# Antibody Fv against an anti-sigma factor antagonist from Micromonosporaceae

Target (residues cited without a chain prefix): MKGPPSAPTPSPFTPLTGSDTMQVSVAHRPPNTAVLTLRGSLDIDTAPALRANLRRLVERPAPHVVVDVAGLDFVDSMGIGVLVTGHSRAMEHNGWVRLAGPSSFLRRLLDTLGLGEHLELYPDVDAAIAGAGTGTAQA

Starting Fv (heavy chain HC and light chain LC, each numbered sequentially): VH: EVQLVESGGGLVQPGGSLRLSCAASGFDIDDNFIHWVRQAPGKGLEWVASIFALNDKKYYADSVKGRFTISADTSKNTAYLQMNSLRAEDTAVYYCARLNIFPGGGGGGFAYWGQGTLVTVSS VL: DIQMTQSPSSLSASVGDRVTITCRASQSIDDELAWYQQKPGKAPKLLIYSDDKLESGVPSRFSGSRSGTDFTLTISSLQPEDFATYYCQQLDSPPFTFGQGTKVEIK

Predicted complex (target, then binder):
């Protein structure tokens, strides 16, 4: 069965276990991409729960995960670590994690930590899925 | 070169106060977690406190909560540990450390440590 | 709080021996575990991060591994300079607890 090109309705946002400062929604985009949408703060308090959720998505064959960070109000270096680890694990399974909608603050934090070339950044979810635009790595 | 230098240790009576400093060079503390870790003589390592200076968010071990305050002065590139209501069991070498995020693994480790400063709480 | 149970508390071994130190987490910490070496009078030195990744400049005789919540540091062929105390630390969530330490004495 093939459907027309229409976006599925995203899941309602749910708080992560152990914190109510970050909310997450997961949507699946055919053929094999998961879109993880974040709202709130990704920091030392919310990192463990996001790490667990991201692990489930990236520990499968050829995982394609877009993390939509346009709704993040704040991120610290522990939160950055979750995203980088997720990408590293996805690469071990011949997949990727890409960021959509990063703020200027998140871009600067990545650069300051020396990680600016280790995550692909895109202006929005559609660009991240396509792999078009201002990604940090081109093969 | 990344360096961390602790200072401010010394002898203090029980119930007293002391402020430790952790001067950082080779990086800006405002984008990094700074941690305090202590080690009592002949004992193991104990995490004490952490700060992310940019949002001034602070975390403490239960053993020091309410008595110790971690802080940062980004203009001096220095973190502090204000220790109040000191007890004999607070006697230790106090280290500051920086968490590193590693590109290849993503996970962290305390890759940079200061030399430590000794705090002795004794009557 | 996540408790890190490290064993053994001490061991004696000869140069060239294979040495194994274990650390068990009281709950899942994913791969957020670090190993440190500490010599008397010195600050700890990071050996292993993310349970099995070797820090720059650390000899390849050191390795880390994980099975579930059980973590292992292995020294494949003990050298005289490896006389030290070794600590594990979880970095998943605060409090960032350490194991109790393992003193390795060269016989």
């Amino acid at each position: 069965m093939k459907g027309p090109p229409s976006a599925p309705t995203p899941s309602p946002f749910t708080p992560l276990t152990g914190s109510d400062t970050m909310q997450v929604s997961v949507a699946h985009r055919p053929p094999n991409t998961a879109v993880l949408t974040l709202r709130g703060s990704l920091d030392i308090d919310t990192a463990p729960a996001l790490r667990a959720n991201l692990r489930r998505l990236v520990e499968r064959p050829a995982p394609h995960v877009v993390v939509d960070v346009a709704g993040l109000d704040f991120v610290d270096s522990m939160g950055i670590g979750v995203l980088v680890t997720g990408h590293s694990r996805a690469m071990e399974h011949n997949g990727w994690v890409r960021l959509a909608g990063p703020s200027s603050f998140l871009r600067r934090l990545l650069d300051t930590l020396g990680l600016g070339e280790h995550l692909e950044l895109y202006p929005d979810v559609d660009a991240a899925i396509a792999g078009a635009g201002t990604g940090t790595a081109q093969a | 070169e990344v360096q961390l230098v602790e200072s401010g240790g010394g002898l203090v009576q029980p119930g007293g106060s002391l402020r430790l400093s952790c001067a950082a060079s080779g990086f800006d503390i405002d984008d990094n977690f700074i941690h305090w870790v202590r080690q009592a003589p002949g004992k193991g390592l104990e995490w004490v406190a952490s700060i992310f200076a940019l949002n001034d968010k602070k975390y403490y071990a239960d053993s020091v909560k309410g008595r110790f305050t971690i802080s940062a002065d980004t203009s001096k590139n220095t973190a502090y540990l204000q220790m109040n209501s000191l007890r004999a069991e607070d006697t230790a070498v106090y280290y500051c450390a920086r968490l590193n995020i590693f590109p290849g693994g993503g996970g962290g480790g305390f890759a940079y440590w200061g030399q430590g400063t000794l705090v002795t709480v004794s009557s | 709080d996540i408790q890190m149970t490290q064993s053994p508390s001490s061991l004696s071994a000869s140069v060239g021996d294979r040495v194994t130190i274990t650390c068990r987490a009281s709950q899942s910490i994913d791969d957020e575990l670090a190993w440190y070496q500490q010599k008397p009078g010195k600050a700890p030195k990071l050996l292993i991060y993310s349970d099995d990744k070797l820090e720059s400049g650390v000899p390849s005789r050191f390795s880390g591994s994980r099975s579930g919540t059980d973590f292992t540091l292995t020294i494949s062929s003990l050298q005289p300079e490896d006389f030290a105390t070794y600590y594990c630390q979880q970095l998943d969530s605060p409090p960032f607890t350490f194991g109790q330490g393992t003193k390795v004495e060269i016989k």

All structures and binding effects described here are computed, not measured.

## Step 1: HC G106→P

HC G106, in CDR-H3, grazes the target's helical G81, V84 and T85. Proline here is predicted to be very damaging. No reliable pose emerges, perhaps because this glycine-rich loop needs backbone angles that proline forbids.

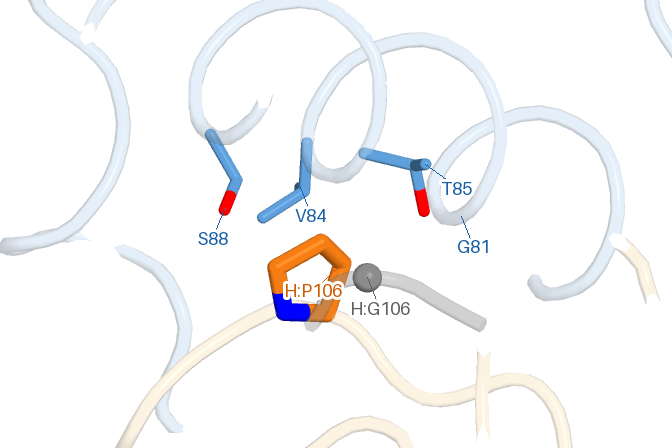
HC G106→P beside G81, V84, T85 and S88, with the old side chain gray, the new one orange and target residues blue. Only one of the repeated predictions is pictured each time, with dashes for its possible hydrogen bonds; a bond that most other predictions lack is treated as absent in the text.

## Step 2: HC D31→H, P103→Y, G106→Y

HC D31 (CDR-H1) rests on L109 and T112, HC P103 (CDR-H3) lies against L115 and H118, and HC G106 skims the helix. Predicted affinity is much lower with these swaps. The Fv cannot be placed confidently; the added rings may crowd the interface.

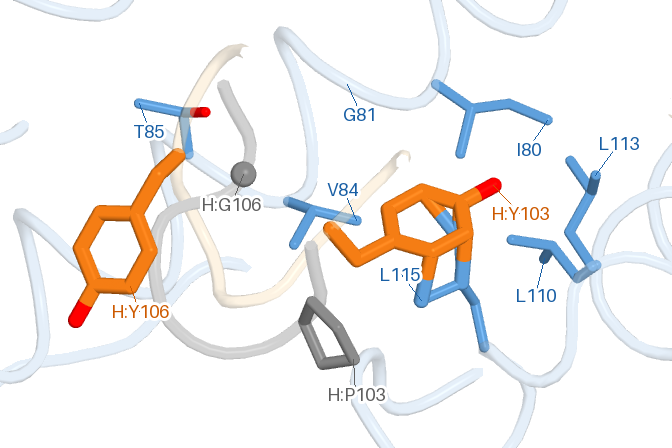
HC P103→Y and G106→Y near G81, V84, T85 and L115.

## Step 3: HC F52→L, L54→F, L99→R

In CDR-H2, HC F52 contacts F74 and D76, and HC L54 meets F105. HC L99 (CDR-H3) covers M78. The combination is expected to hurt. The Fv docks differently, with HC L52 and HC F54 around Y122 and HC R99 hydrogen-bonded to the A132 backbone. Arginine may be a poor partner for the nonpolar M78, though its effect is not isolated.

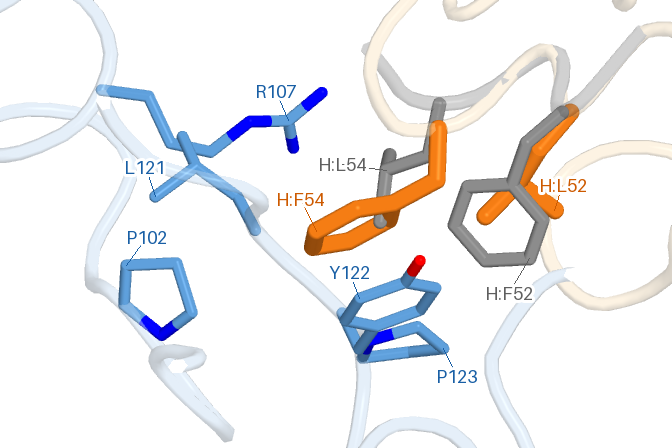
HC L54→F and F52→L near P102, R107 and Y122, with the old binder laid onto the new pose.

## Step 4: HC N55→I, P103→I

HC N55 (CDR-H2) leans on F74, and HC P103 on the loop residues L115 and H118. The pair is predicted to be very harmful. The model yields no dependable pose, possibly because branched isoleucines disturb the binder's loop shapes.

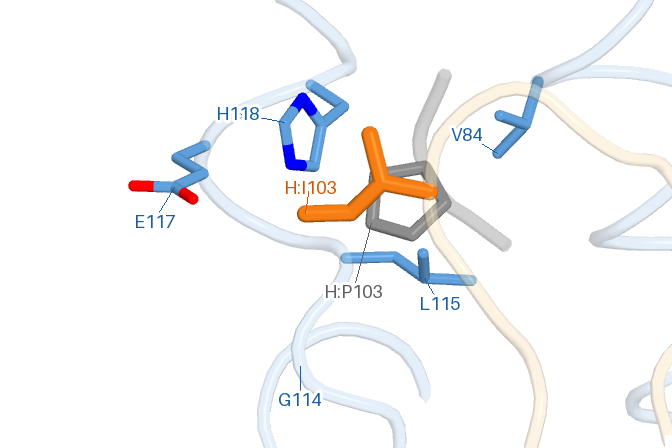
HC P103→I near V84, L115 and H118.

## Step 5: HC F33→S, G107→D

HC F33 (CDR-H1) sits against I44, D76 and M78, while the HC G107 backbone (CDR-H3) hydrogen-bonds to T85. Predicted affinity is lower. HC D107 gains a salt bridge to R51, but HC S33 makes no lasting contact, and HC F52 slides from F74 and D76 to I44 and M78. The missing ring probably leaves a gap that the new charge pair cannot offset.

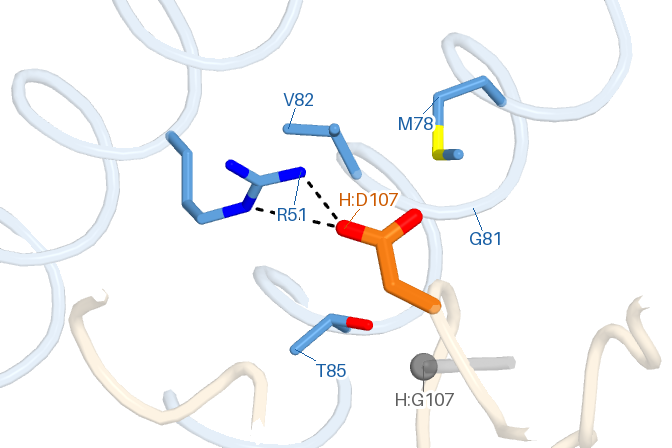
HC G107→D near R51, M78 and T85.

## Step 6: HC K57→H, I101→N, G107→T

HC K57 (CDR-H2) forms salt bridges with D43 and D45, HC I101 (CDR-H3) nestles against S77, G81 and L115, and HC G107 bonds to T85. These swaps are expected to hurt badly. No convincing pose remains, plausibly because a positive charge and a hydrophobic contact are removed together.

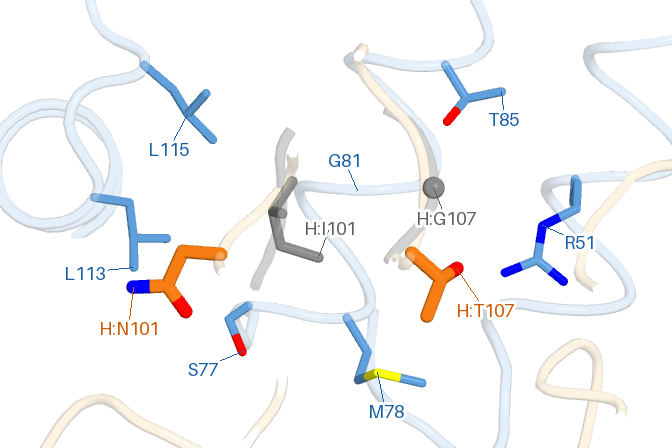
HC I101→N and G107→T near S77, G81, T85 and L115.

## Step 7: LC D31→E

LC D31, in CDR-L1, forms a salt bridge with the helical R89. The swap is predicted to be helpful and enters the parent sequence. LC E31 keeps the bridge and also lies against T85, so the extra methylene seems to add packing while preserving the charge.

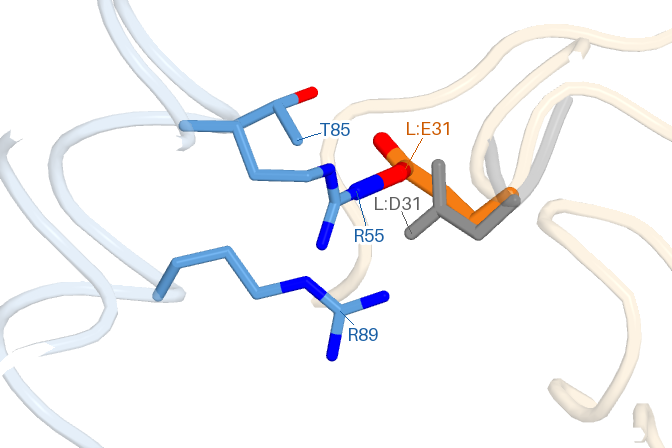
LC D31→E with R55, T85 and R89.

## Step 8: HC D31→E, N32→D, G104→N

HC D31 contacts L109 and T112, its neighbor HC N32 brushes L113, and HC G104 (CDR-H3) just reaches S88. Together the swaps are predicted to be damaging. HC D32 hydrogen-bonds to S77, as does the HC N104 backbone to S88, but HC E31 loses L109 and HC I101 leaves S77. The lost packing may outweigh the polar contacts.

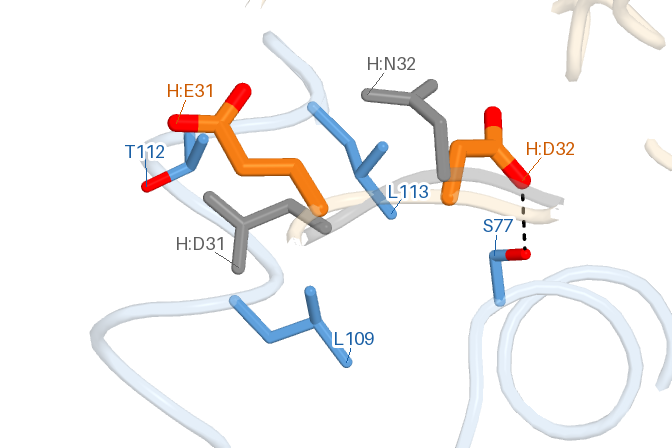
HC D31→E and N32→D near S77, L109, T112 and L113.

## Step 9: HC F52→Y, LC E32→D

HC F52 rests on F74 and D76, and LC E32 (CDR-L1) makes a salt bridge with R51. Predicted affinity is higher, and both swaps join the parent sequence. HC Y52 retains the ring contacts and adds a hydrogen bond to the S77 backbone, while HC D31 picks up R108. The shorter LC D32 only grazes R51, and HC G107 releases T85. The tyrosine hydroxyl is a plausible source of the gain, but neither swap is tested alone.

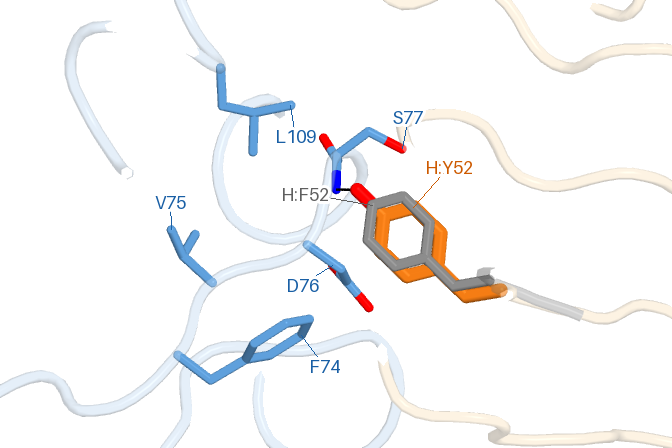
HC F52→Y with F74, D76 and S77.

## Step 10: HC F102→D

HC F102, in CDR-H3, makes only glancing contact with V84 and L115. Aspartate is predicted to be very harmful. The pose shifts: salt bridges form elsewhere, including LC D32 to R51, but those from HC D31 to R108 and HC K57 to D43 break. A charge may be unwelcome beside this nonpolar patch, or the ring may support the loop.

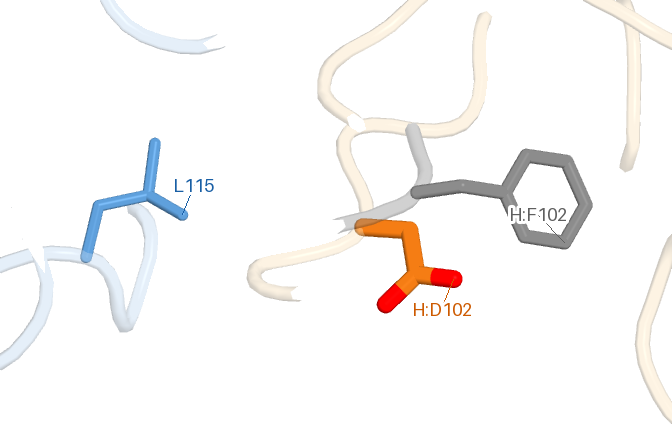
HC F102→D near L115.

## Step 11: HC G105→Y, LC P94→A

HC G105 (CDR-H3) skims V84, T85 and S88, and LC P94 (CDR-L3) presses on I44. Predicted affinity is far lower. The HC Y105 backbone bonds to T85, but LC A94 has no stable contact and HC I101 loses L115. Weaker hydrophobic packing in both places is a likely cause.

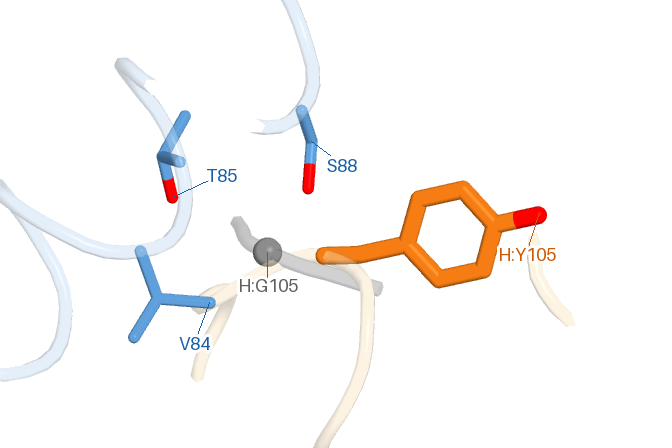
HC G105→Y with V84, T85 and S88.

## Step 12: HC N32→Y, F33→H, L54→A

HC N32 barely reaches L113, HC F33 covers I44, D76 and M78, and HC L54 now touches F74 and F105. The set is predicted to be advantageous and is carried into the parent sequence. HC Y32 settles against L113. HC H33 gives up M78 but keeps I44 and hydrogen-bonds to D76, while HC A54 retains only F74. Unlike serine, histidine offers both a ring and a hydrogen-bond donor, which may suit this partly acidic surface, though the credit cannot be divided among the swaps.

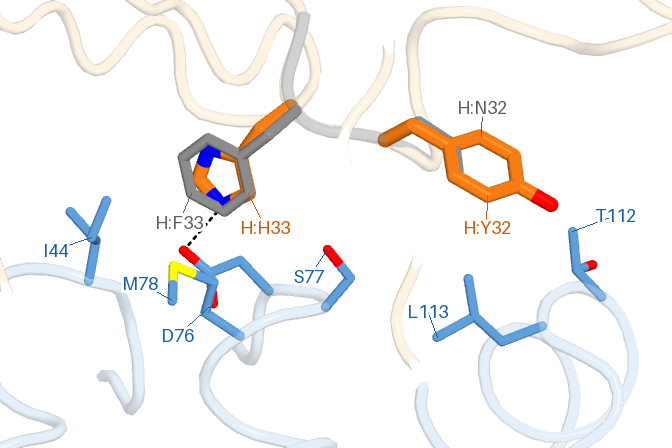
HC F33→H and N32→Y near I44, D76, M78 and L113.

## Step 13: HC F102→I, LC L91→G

HC F102 lightly touches V84 and L115, as LC L91 (CDR-L3) does M78. The pair is expected to hurt. Both replacements remain marginal contacts, while the HC D31 bridge to R108 and the HC G106 backbone bond to T85 disappear. The local contacts explain little, so the original residues may help shape their loops.

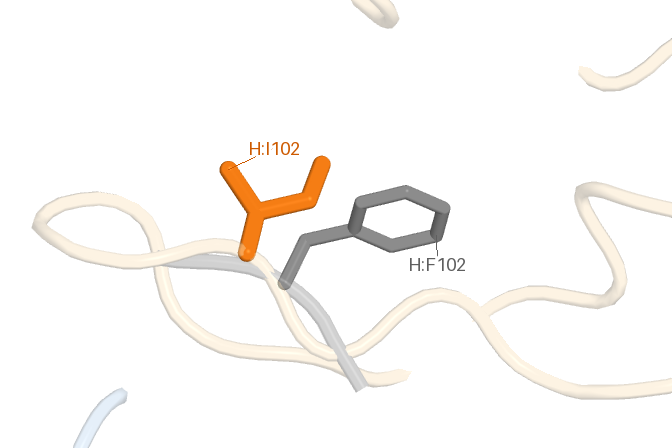
HC F102→I, with no target residue close enough to draw.

## Step 14: HC D31→G, I101→L, LC L91→Y

HC D31 pairs with R108 and rests on L109 and T112, HC I101 contacts S77 and L115, and LC L91 brushes M78. The result is predicted to be severely damaging. HC L101 adds L113, but HC G31 forfeits the aspartate's contacts, LC Y91 merely grazes R51, and HC Y52 loses its bond to S77. These losses probably outweigh the added packing.

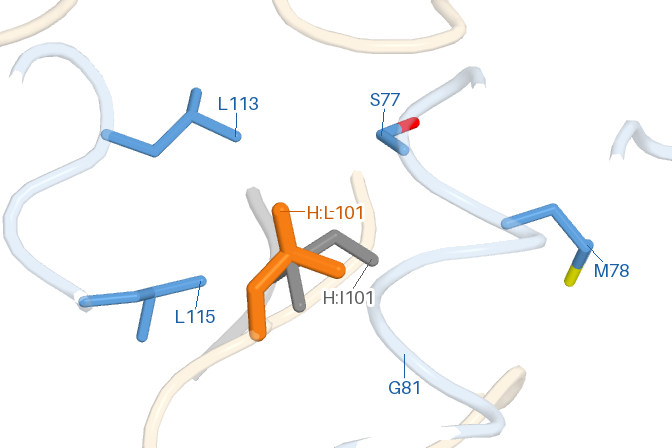
HC I101→L with S77, L113 and L115.

## Step 15: HC Y52→N, P103→L, LC D92→W

HC Y52 engages F74, D76 and the S77 backbone, HC P103 meets L115 and H118, and LC D92 (CDR-L3) bridges to R51. Predicted affinity is much lower. No trustworthy pose is found, perhaps because the ring, the proline and the charge are all lost at once.

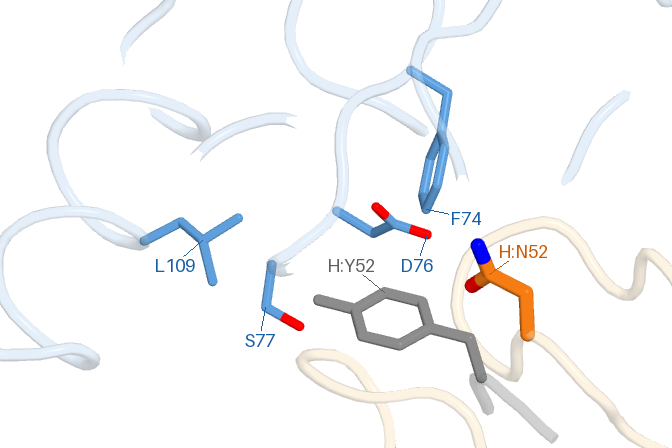
HC Y52→N near F74, D76 and S77.

## Step 16: HC Y59→I, P103→D, LC D92→E

HC Y59 (CDR-H2) lies on I44 and hydrogen-bonds to D45, HC P103 contacts L115 and H118, and LC D92 pairs with R51. These swaps are expected to hurt greatly. LC E92 keeps the salt bridge, but HC I59 holds only I44 and HC D103 makes no persistent contact. The HC losses are the likelier cause.

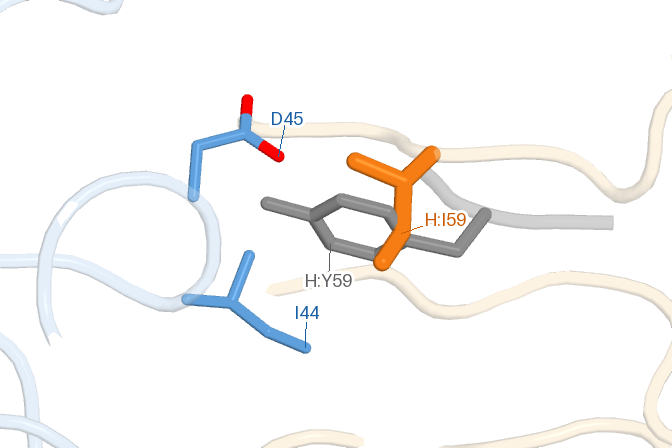
HC Y59→I with I44 and D45.

## The resulting Fv

The best design comes from step 12 and carries HC N32→Y, F33→H, F52→Y and L54→A with LC D31→E and E32→D. Its predicted affinity is far higher than at the start, and its interface is modelled confidently.

Final sequence: VH: EVQLVESGGGLVQPGGSLRLSCAASGFDIDDYHIHWVRQAPGKGLEWVASIYAANDKKYYADSVKGRFTISADTSKNTAYLQMNSLRAEDTAVYYCARLNIFPGGGGGGFAYWGQGTLVTVSS VL: DIQMTQSPSSLSASVGDRVTITCRASQSIDEDLAWYQQKPGKAPKLLIYSDDKLESGVPSRFSGSRSGTDFTLTISSLQPEDFATYYCQQLDSPPFTFGQGTKVEIK

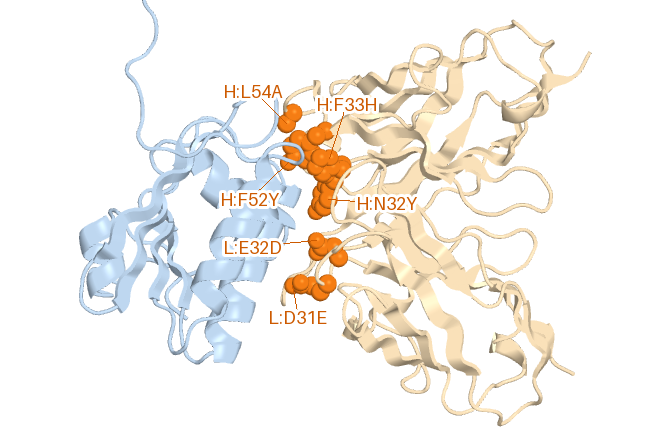
The final complex, with the target pale blue, the binder pale orange and side chains that differ from the start as orange spheres.

## What this target wants from a binder

The predictions favor acidic side chains facing the helical arginines: LC D32 and LC D92 at R51, LC D30 at R55, LC E31 at R89 and HC D31 at R108. The acidic D43 and D45 suit the positive HC K57.

Around I44, D45, F74, D76 and S77, they favor rings that also hydrogen-bond, namely HC H33, HC Y52 and HC Y59. Nonpolar contact comes from LC P94 and LC F96 on I44, HC L99 on M78, HC Y32 on L113, and HC I101 and HC P103 on L115.

The predictions argue against proline at HC 106 and aspartate at HC 102. Every design that replaces HC P103 or a glycine at HC 104–107 also fares worse, although nearly all carry other swaps. CDR-H3 appears best left intact, and a new polar bond seems a poor trade for established packing.